A binder to this site on the Extensin-like C-terminal domain-containing protein from Alphaproteobacteria faced a mostly polar surface built largely from loops. Arginines and histidines were plentiful, with only a few aromatic and aliphatic side chains between them to offer hydrophobic packing. The chemical problem was to cover those small patches while giving the surrounding charges and backbone groups partners that could compete with water.

Target sequence: MRRAVILAALGLSLLATGCGRGDDAVTRGGGLCGDPGLVGTVSGYVPGQINGCGVERAVRLESVHGVRLSQPATLTCPTARTLGQWVDRSAKPEVGRTGGGLSGLRVAAHYACRTRNSQPGARISEHGKGKAIDIAALQLRDGSEISVLDDWGRGAKGRVLRRVHRDACGPFGTVLGPESDRFHRDHFHFDTAEHRGGSYCR

Starting minibinder, 74 residues: QIYFSPSQTLEEIKQMMMNAKSPWELEEIIDEFADLEAGDEDKLKKFFELLKKAPLGGAQKLKSFDEFVKYAWN

In silico complex, binder last:
Amino acid sequence: MRRAVILAALGLSLLATGCGRGDDAVTRGGGLCGDPGLVGTVSGYVPGQINGCGVERAVRLESVHGVRLSQPATLTCPTARTLGQWVDRSAKPEVGRTGGGLSGLRVAAHYACRTRNSQPGARISEHGKGKAIDIAALQLRDGSEISVLDDWGRGAKGRVLRRVHRDACGPFGTVLGPESDRFHRDHFHFDTAEHRGGSYCR
Amino acid sequence: QIYFSPSQTLEEIKQMMMNAKSPWELEEIIDEFADLEAGDEDKLKKFFELLKKAPLGGAQKLKSFDEFVKYAWN
């Protein structure tokens, strides 16, 4: 058994010799991106259709700390790890036993190659860099949701939403929601952009 | 490429906006200020009011502070 395992490992290593760099970054260490809390697959290089879009070594993130994404998200590893930390340290504990506990995130958007204006070479959204994810709801084990559109500012579910929104500030460089602008009434926007002035959180 | 130091004043930035020679230069001013002052919404609102008065401010087609927020961070 020990000799057979060694021989099988050596054989597989020889057959997979070209997979070290990208796979090391995103699959090694007992989990995606070297993080045992992250589950998904390696996407690799995502070419952008607009200059400034694209992701060098993307992952297709499917779940974080046992919490499923409603759709797989194409993200950088630092963004996937930050989302995992937020779920583990904020969303799960703040939901607690409500509705049987947190089971999923309803993802409204993730990778999307978009310019911020009509001019060629203009600044692009962090969504176009794989650094952003939009969350519309916290999905609960009993099949109900804590919904940004329905629950923000309303009752106990609304208080959960405020706390998880607050806790995203700092780990994420940009946190937008219903109080930031009219475009974010039905979801949170989280991104890992680094701003010199600190996080923009509203 | 524009770079603001932390000591840059709004008056100096206003002069830069008023003297911008292209919409592209104005976009660089917007990007640099938003990066520097991300944590200060009052300054961001004051900056947006100055931007609306700049000769090329309309070229950015930002009609409200909500659109400015979306341009700067979304």

Every structure and every effect on binding described here was computed, and none was measured. Each candidate was made from the best design so far, called the template, and compared with it.

## Candidate 1: M17L and V69Q

The pair M17L and V69Q was predicted to impair binding, so the starting design remained the template. Binder Met17, in helix 1, had made no steady contact with the target, whereas Val69, in helix 4, had rested against target Tyr200. The candidate could not be placed reliably on the target, leaving its new contacts unknown. A polar amide may have suited the aromatic ring less well than valine did, but the two substitutions were not tested apart.

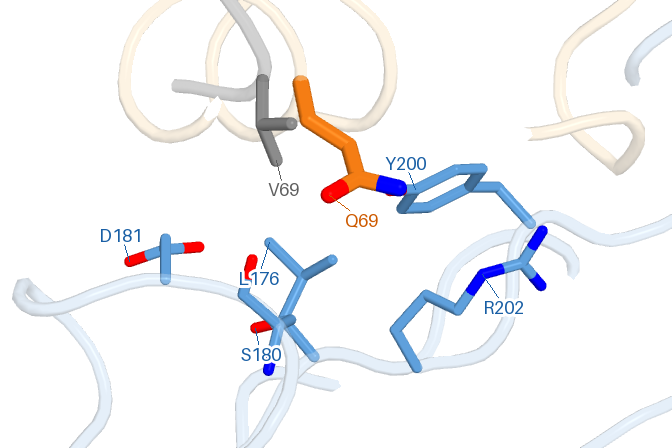
V69Q overlaid on the template pose near target Leu176, Asp181 and Tyr200, with the old side chain in gray, the new one in orange and target residues in blue. Each close-up shows one of several predicted models, with close polar atoms joined by dashes; the description keeps to bonds found in a majority of the models.

## Candidate 2: D40E

D40E underperformed in silico and was dropped. Binder Asp40 lay in the loop before helix 3 without a lasting target partner, and the glutamate version gave no dependable binding geometry. The charge was unchanged, and the contacts did not explain the loss.

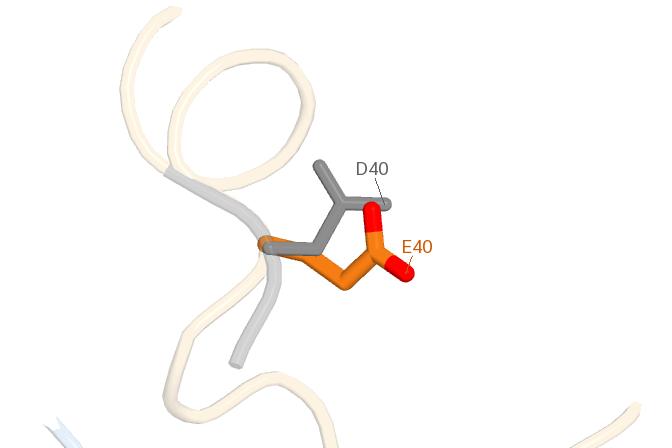
D40E overlaid on the template pose, with no target residue near enough to be drawn.

## Candidate 3: D35I and A38E

With D35I and A38E, predicted affinity decreased, and neither was kept. Binder Asp35, in helix 2, had lain against target Arg196 and formed backbone-to-backbone hydrogen bonds with Arg196 and Gly197. In the following loop, binder Ala38 had touched target His195. The new complex was too uncertain to interpret. A branched isoleucine might have disturbed the backbone pairing, or glutamate might have been too large for the alanine's place.

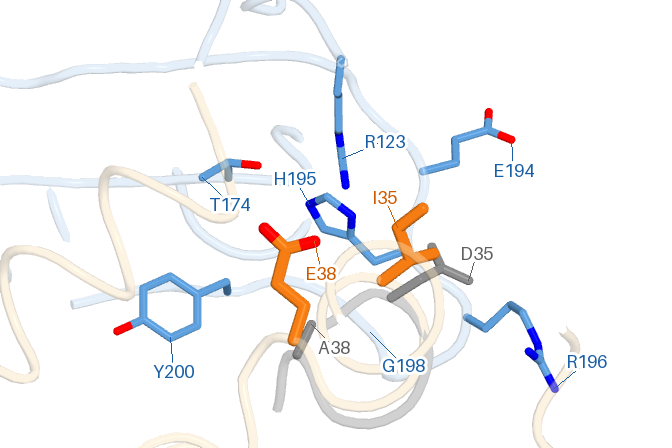
D35I and A38E superimposed on the template pose beside target Arg123, His195, Arg196 and Tyr200.

## Candidate 4: E27S and E67D

E27S with E67D was favored by the calculation, and this candidate became the template. Binder Glu27, in helix 2, had only grazed target Gln119 and Ala122, and Ser27 made no steady contact. In helix 4, binder Asp67 preserved the salt bridge that Glu67 had made with target Arg182, but gave up packing against Phe183.

Hydrogen bonds also appeared from binder Glu41 to target Tyr200 and from binder Ser64 to target Arg182. The shorter acid may have let the binder settle differently around Arg182, although the gain could not be assigned to either substitution alone.

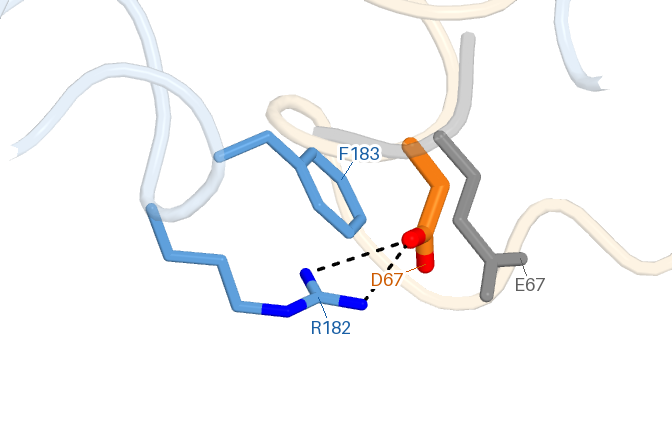
E67D with target Arg182 and Phe183.

## Candidate 5: G39N

G39N was predicted to impair binding severely, and the template stood. The backbone of binder Gly39, in the loop after helix 2, had been hydrogen-bonded to that of target Gly197. No trustworthy arrangement emerged with asparagine. Glycine allows close approaches and backbone angles that are difficult for other residues, so adding a side chain plausibly disrupted this pairing.

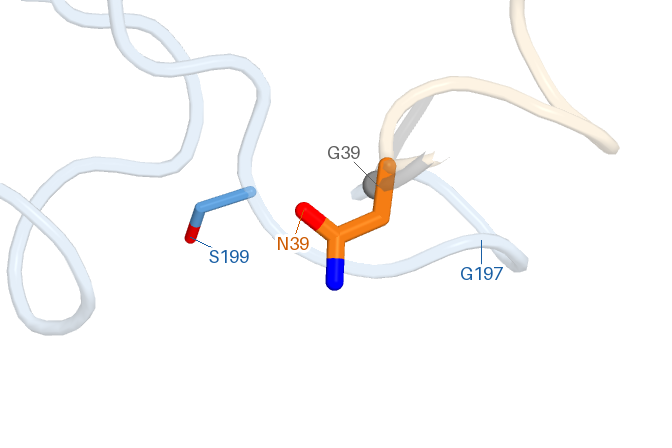
G39N next to target Gly197 and Ser199.

## Candidate 6: A38S and G58S

The combination of A38S and G58S was strongly disfavored by the calculation and was set aside. Binder Ala38 had packed against target His195, while binder Gly58, in the loop before helix 4, had no regular target contact. The candidate's position on the target was unresolved. A hydroxyl may have been unwelcome where a methyl group had sat, or the loss of glycine may have strained the other loop.

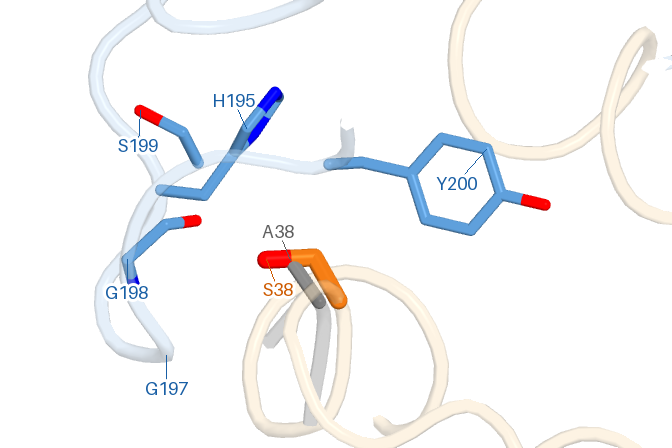
A38S placed on the template pose near target His195, Gly197 and Tyr200.

## Candidate 7: E32Q

E32Q left predicted affinity essentially unchanged and was not adopted. In helix 2, the salt bridge from binder Glu32 to target Arg196 gave way to a hydrogen bond from Gln32 to the same residue. A neutral polar partner of similar length thus appeared to serve about as well as a charged one.

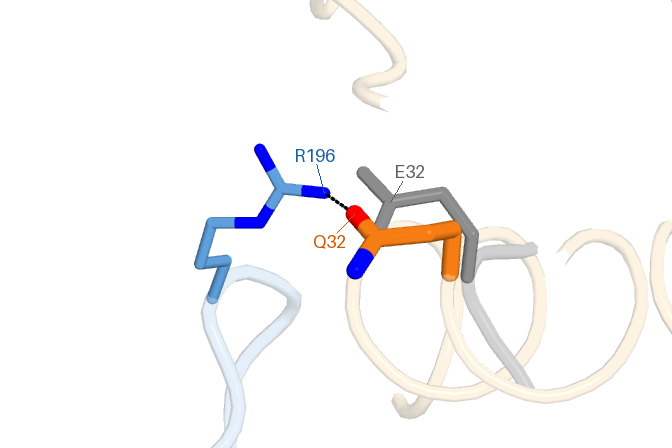
E32Q alongside target Arg196.

## Candidate 8: D66K and Y71M

Together, D66K and Y71M underperformed by a wide margin in silico, and both were discarded. In helix 4, binder Asp66 had packed against target Asp181 and hydrogen-bonded to the backbone of Arg182, while binder Tyr71 had leaned on target Asn117 and Gln119. The replacements could not be located with confidence. Lysine cannot accept a hydrogen bond as aspartate does, and methionine lacks tyrosine's flat ring, so either could have contributed.

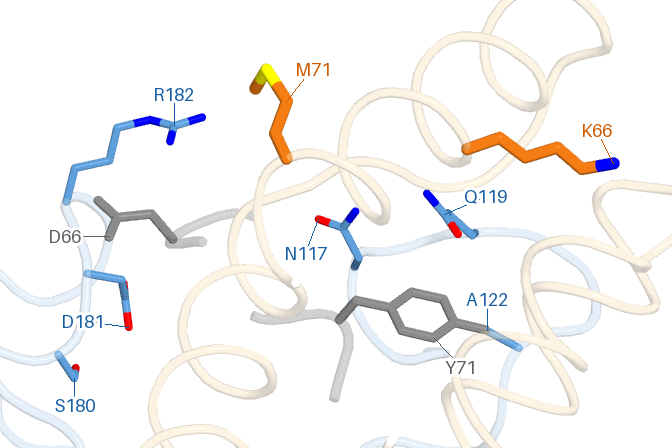
D66K and Y71M overlaid on the template pose with target Asn117, Gln119, Asp181 and Arg182.

## Candidate 9: A38I and D67T

When A38I was paired with D67T, predicted affinity decreased sharply, and the template was retained. Binder Ala38 had contacted target His195, and binder Asp67 had formed a salt bridge with target Arg182. No credible model of the new interface was obtained. Crowding by isoleucine and loss of the negative charge were both reasonable explanations, and this candidate did not distinguish them.

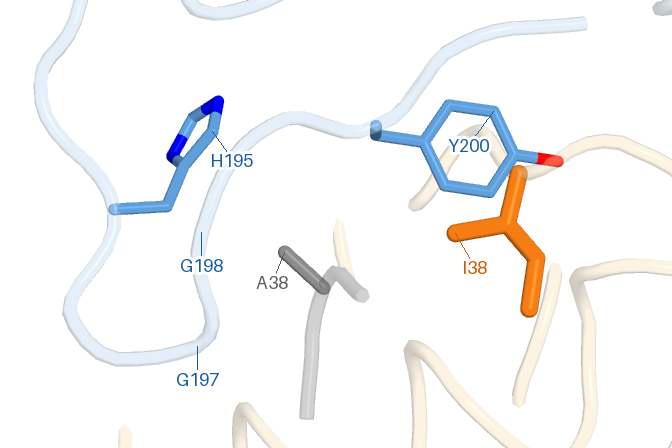
A38I superimposed on the template pose near target His195, Gly197, Gly198 and Tyr200.

## Candidate 10: D66H

D66H alone was predicted to impair binding greatly and was not carried forward. With the candidate's placement uncertain, it was unclear whether histidine kept any of binder Asp66's contacts with target Asp181 and the Arg182 backbone. Unlike candidate 8, this one isolated position 66. Both results were consistent with a need for a compact, negatively charged hydrogen-bond acceptor, which neither histidine nor lysine supplied.

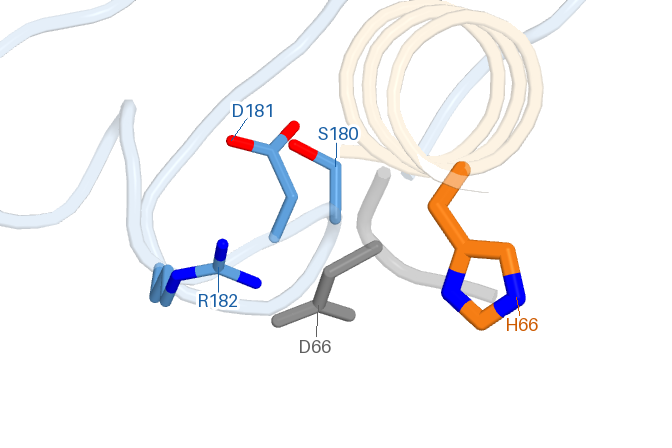
D66H placed on the template pose beside target Ser180, Asp181 and Arg182.

## Candidate 11: K70N

The K70N candidate outperformed the template in silico and replaced it. Binder Lys70, in helix 4, had lain against target Phe183. Asn70 kept that contact and added both packing and a hydrogen bond with target Asn117. Elsewhere, binder Asp31 gained a salt bridge to target Arg116, and binder Tyr71 reached target Ala122. The short amide may have fitted this polar patch better, and removing a positive charge near an arginine-rich surface may also have helped.

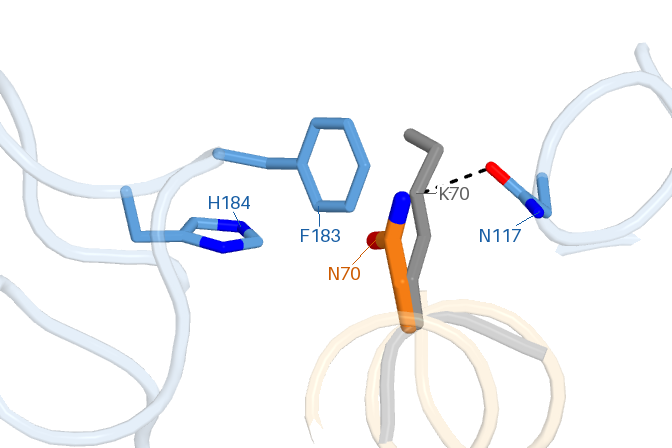
K70N among target Asn117, Phe183 and His184.

## Candidate 12: W73F

W73F was predicted to improve binding and entered the template. Near the end of helix 4, binder Trp73 had packed against target Thr174 and Tyr200. Phe73 retained Tyr200 and met target Leu176 and His195 in place of Thr174. The smaller, wholly nonpolar ring probably sat better in this partly hydrophobic patch. The gain came despite the loss of the salt bridge between binder Asp31 and target Arg116.

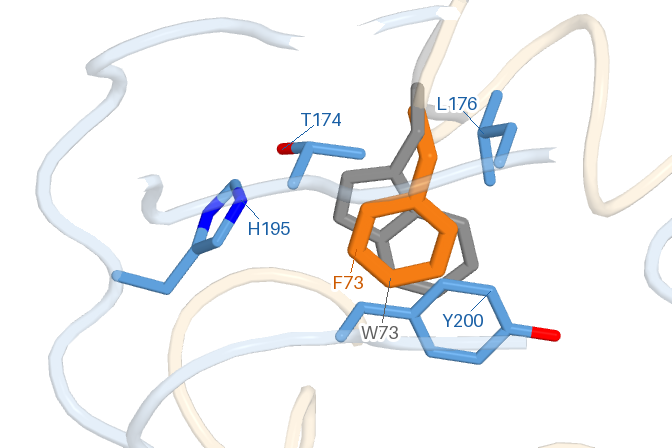
W73F with target Thr174, Leu176, His195 and Tyr200.

## Candidate 13: W24E

W24E was neither favored nor disfavored by the calculation, so tryptophan stayed. Binder Trp24, in helix 2, had rested on target Gly121, whereas Glu24 found no steady partner. Despite its size, the ring apparently contributed little by lying against this loop.

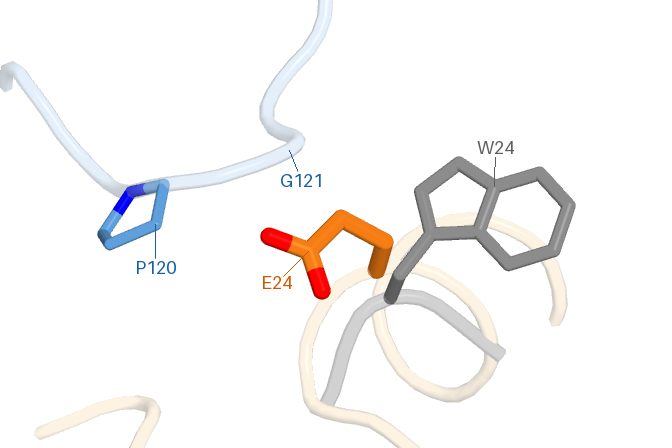
W24E near target Pro120 and Gly121.

## Candidate 14: Q60F

With Q60F, the candidate performed about as well as the template in silico and did not displace it. Binder Gln60, in the loop before helix 4, had brushed target Asn117 and Gln119, and Phe60 only skimmed Gln119. The position seemed too peripheral for an aromatic ring to bury useful surface.

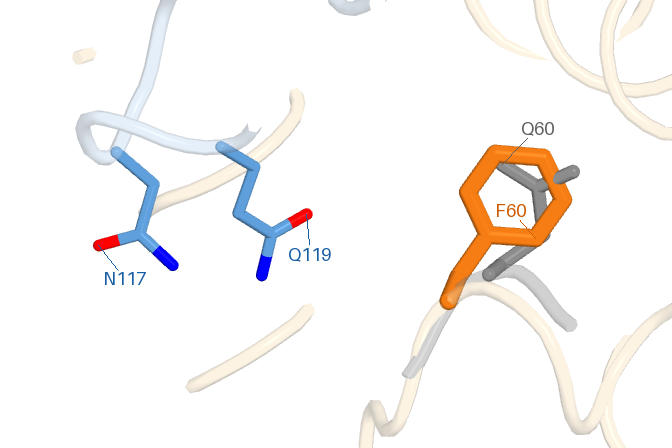
Q60F beside target Asn117 and Gln119.

## Candidate 15: A59G

A59G made no appreciable difference to predicted affinity, and the template kept alanine. In the same loop, binder Ala59 had made marginal contact with target Gln119, and Gly59 had no persistent contact. The methyl group appeared dispensable.

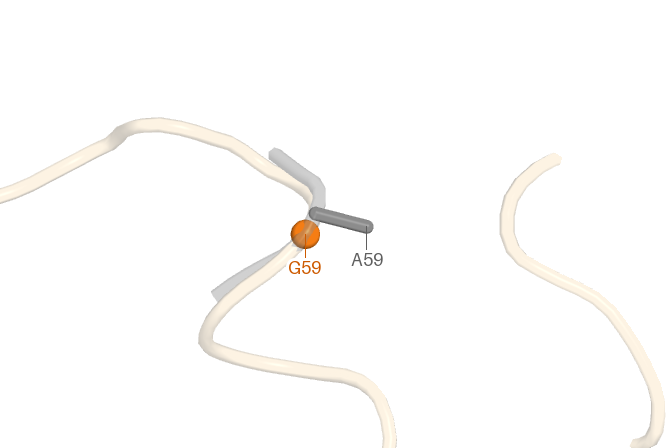
A59G, with no target residue within drawing distance.

## The final design and the target's preferences

The best design overall was candidate 12, which carried E27S, E67D, K70N and W73F and far outperformed the starting design in silico. Its interface was modelled with confidence.

Final sequence: QIYFSPSQTLEEIKQMMMNAKSPWELSEIIDEFADLEAGDEDKLKKFFELLKKAPLGGAQKLKSFDDFVNYAFN

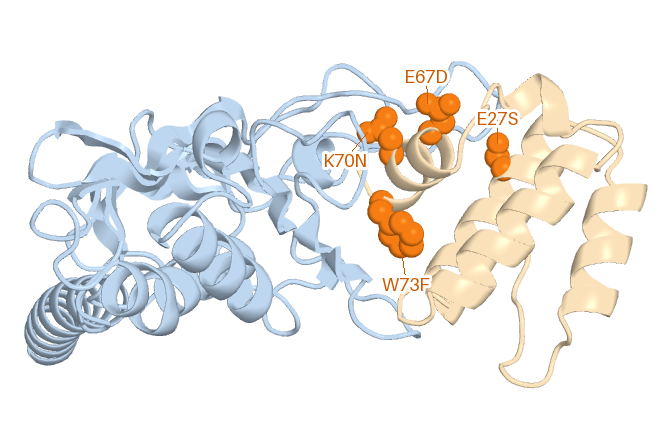
The whole final complex, with the target in pale blue, the binder in pale orange and side chains that differ from the start as orange spheres.

The predictions favored an interface carried by two parts of the binder. The first ran from helix 2 into helix 3, where binder Asp35 and Gly39 paired with the target backbone at Arg196 and Gly197, and binder Ala38 sat against target His195. Binder Glu41 engaged target Tyr200 and Arg202, though it was never varied. Glycine was strongly preferred to asparagine at binder position 39, and aspartate was preferred to glutamate at 40, while 32 accepted an acid or an amide. Alanine was the safest choice at 38, although its replacements were only tested alongside other substitutions.

The second part was helix 4. Here the calculations favored aspartate at 66 for the target's Arg182 backbone, a short neutral amide at 70 beside target Phe183, and phenylalanine at 73 against target Leu176, His195 and Tyr200. The hydrogen bond from binder Asn70 to target Asn117 was absent from the final model, so it may not have been essential. The best design also had an acid at 67 facing target Arg182, valine at 69 against target Tyr200 and tyrosine at 71 against target Arg116 and Asn117, but none of these was tested singly.

The predictions argued against enlarging residues in the binder's 38 to 40 loop and against placing bulky or basic side chains at 66. The changes tried at binder positions 24, 59 and 60 were tolerated but brought no predicted benefit.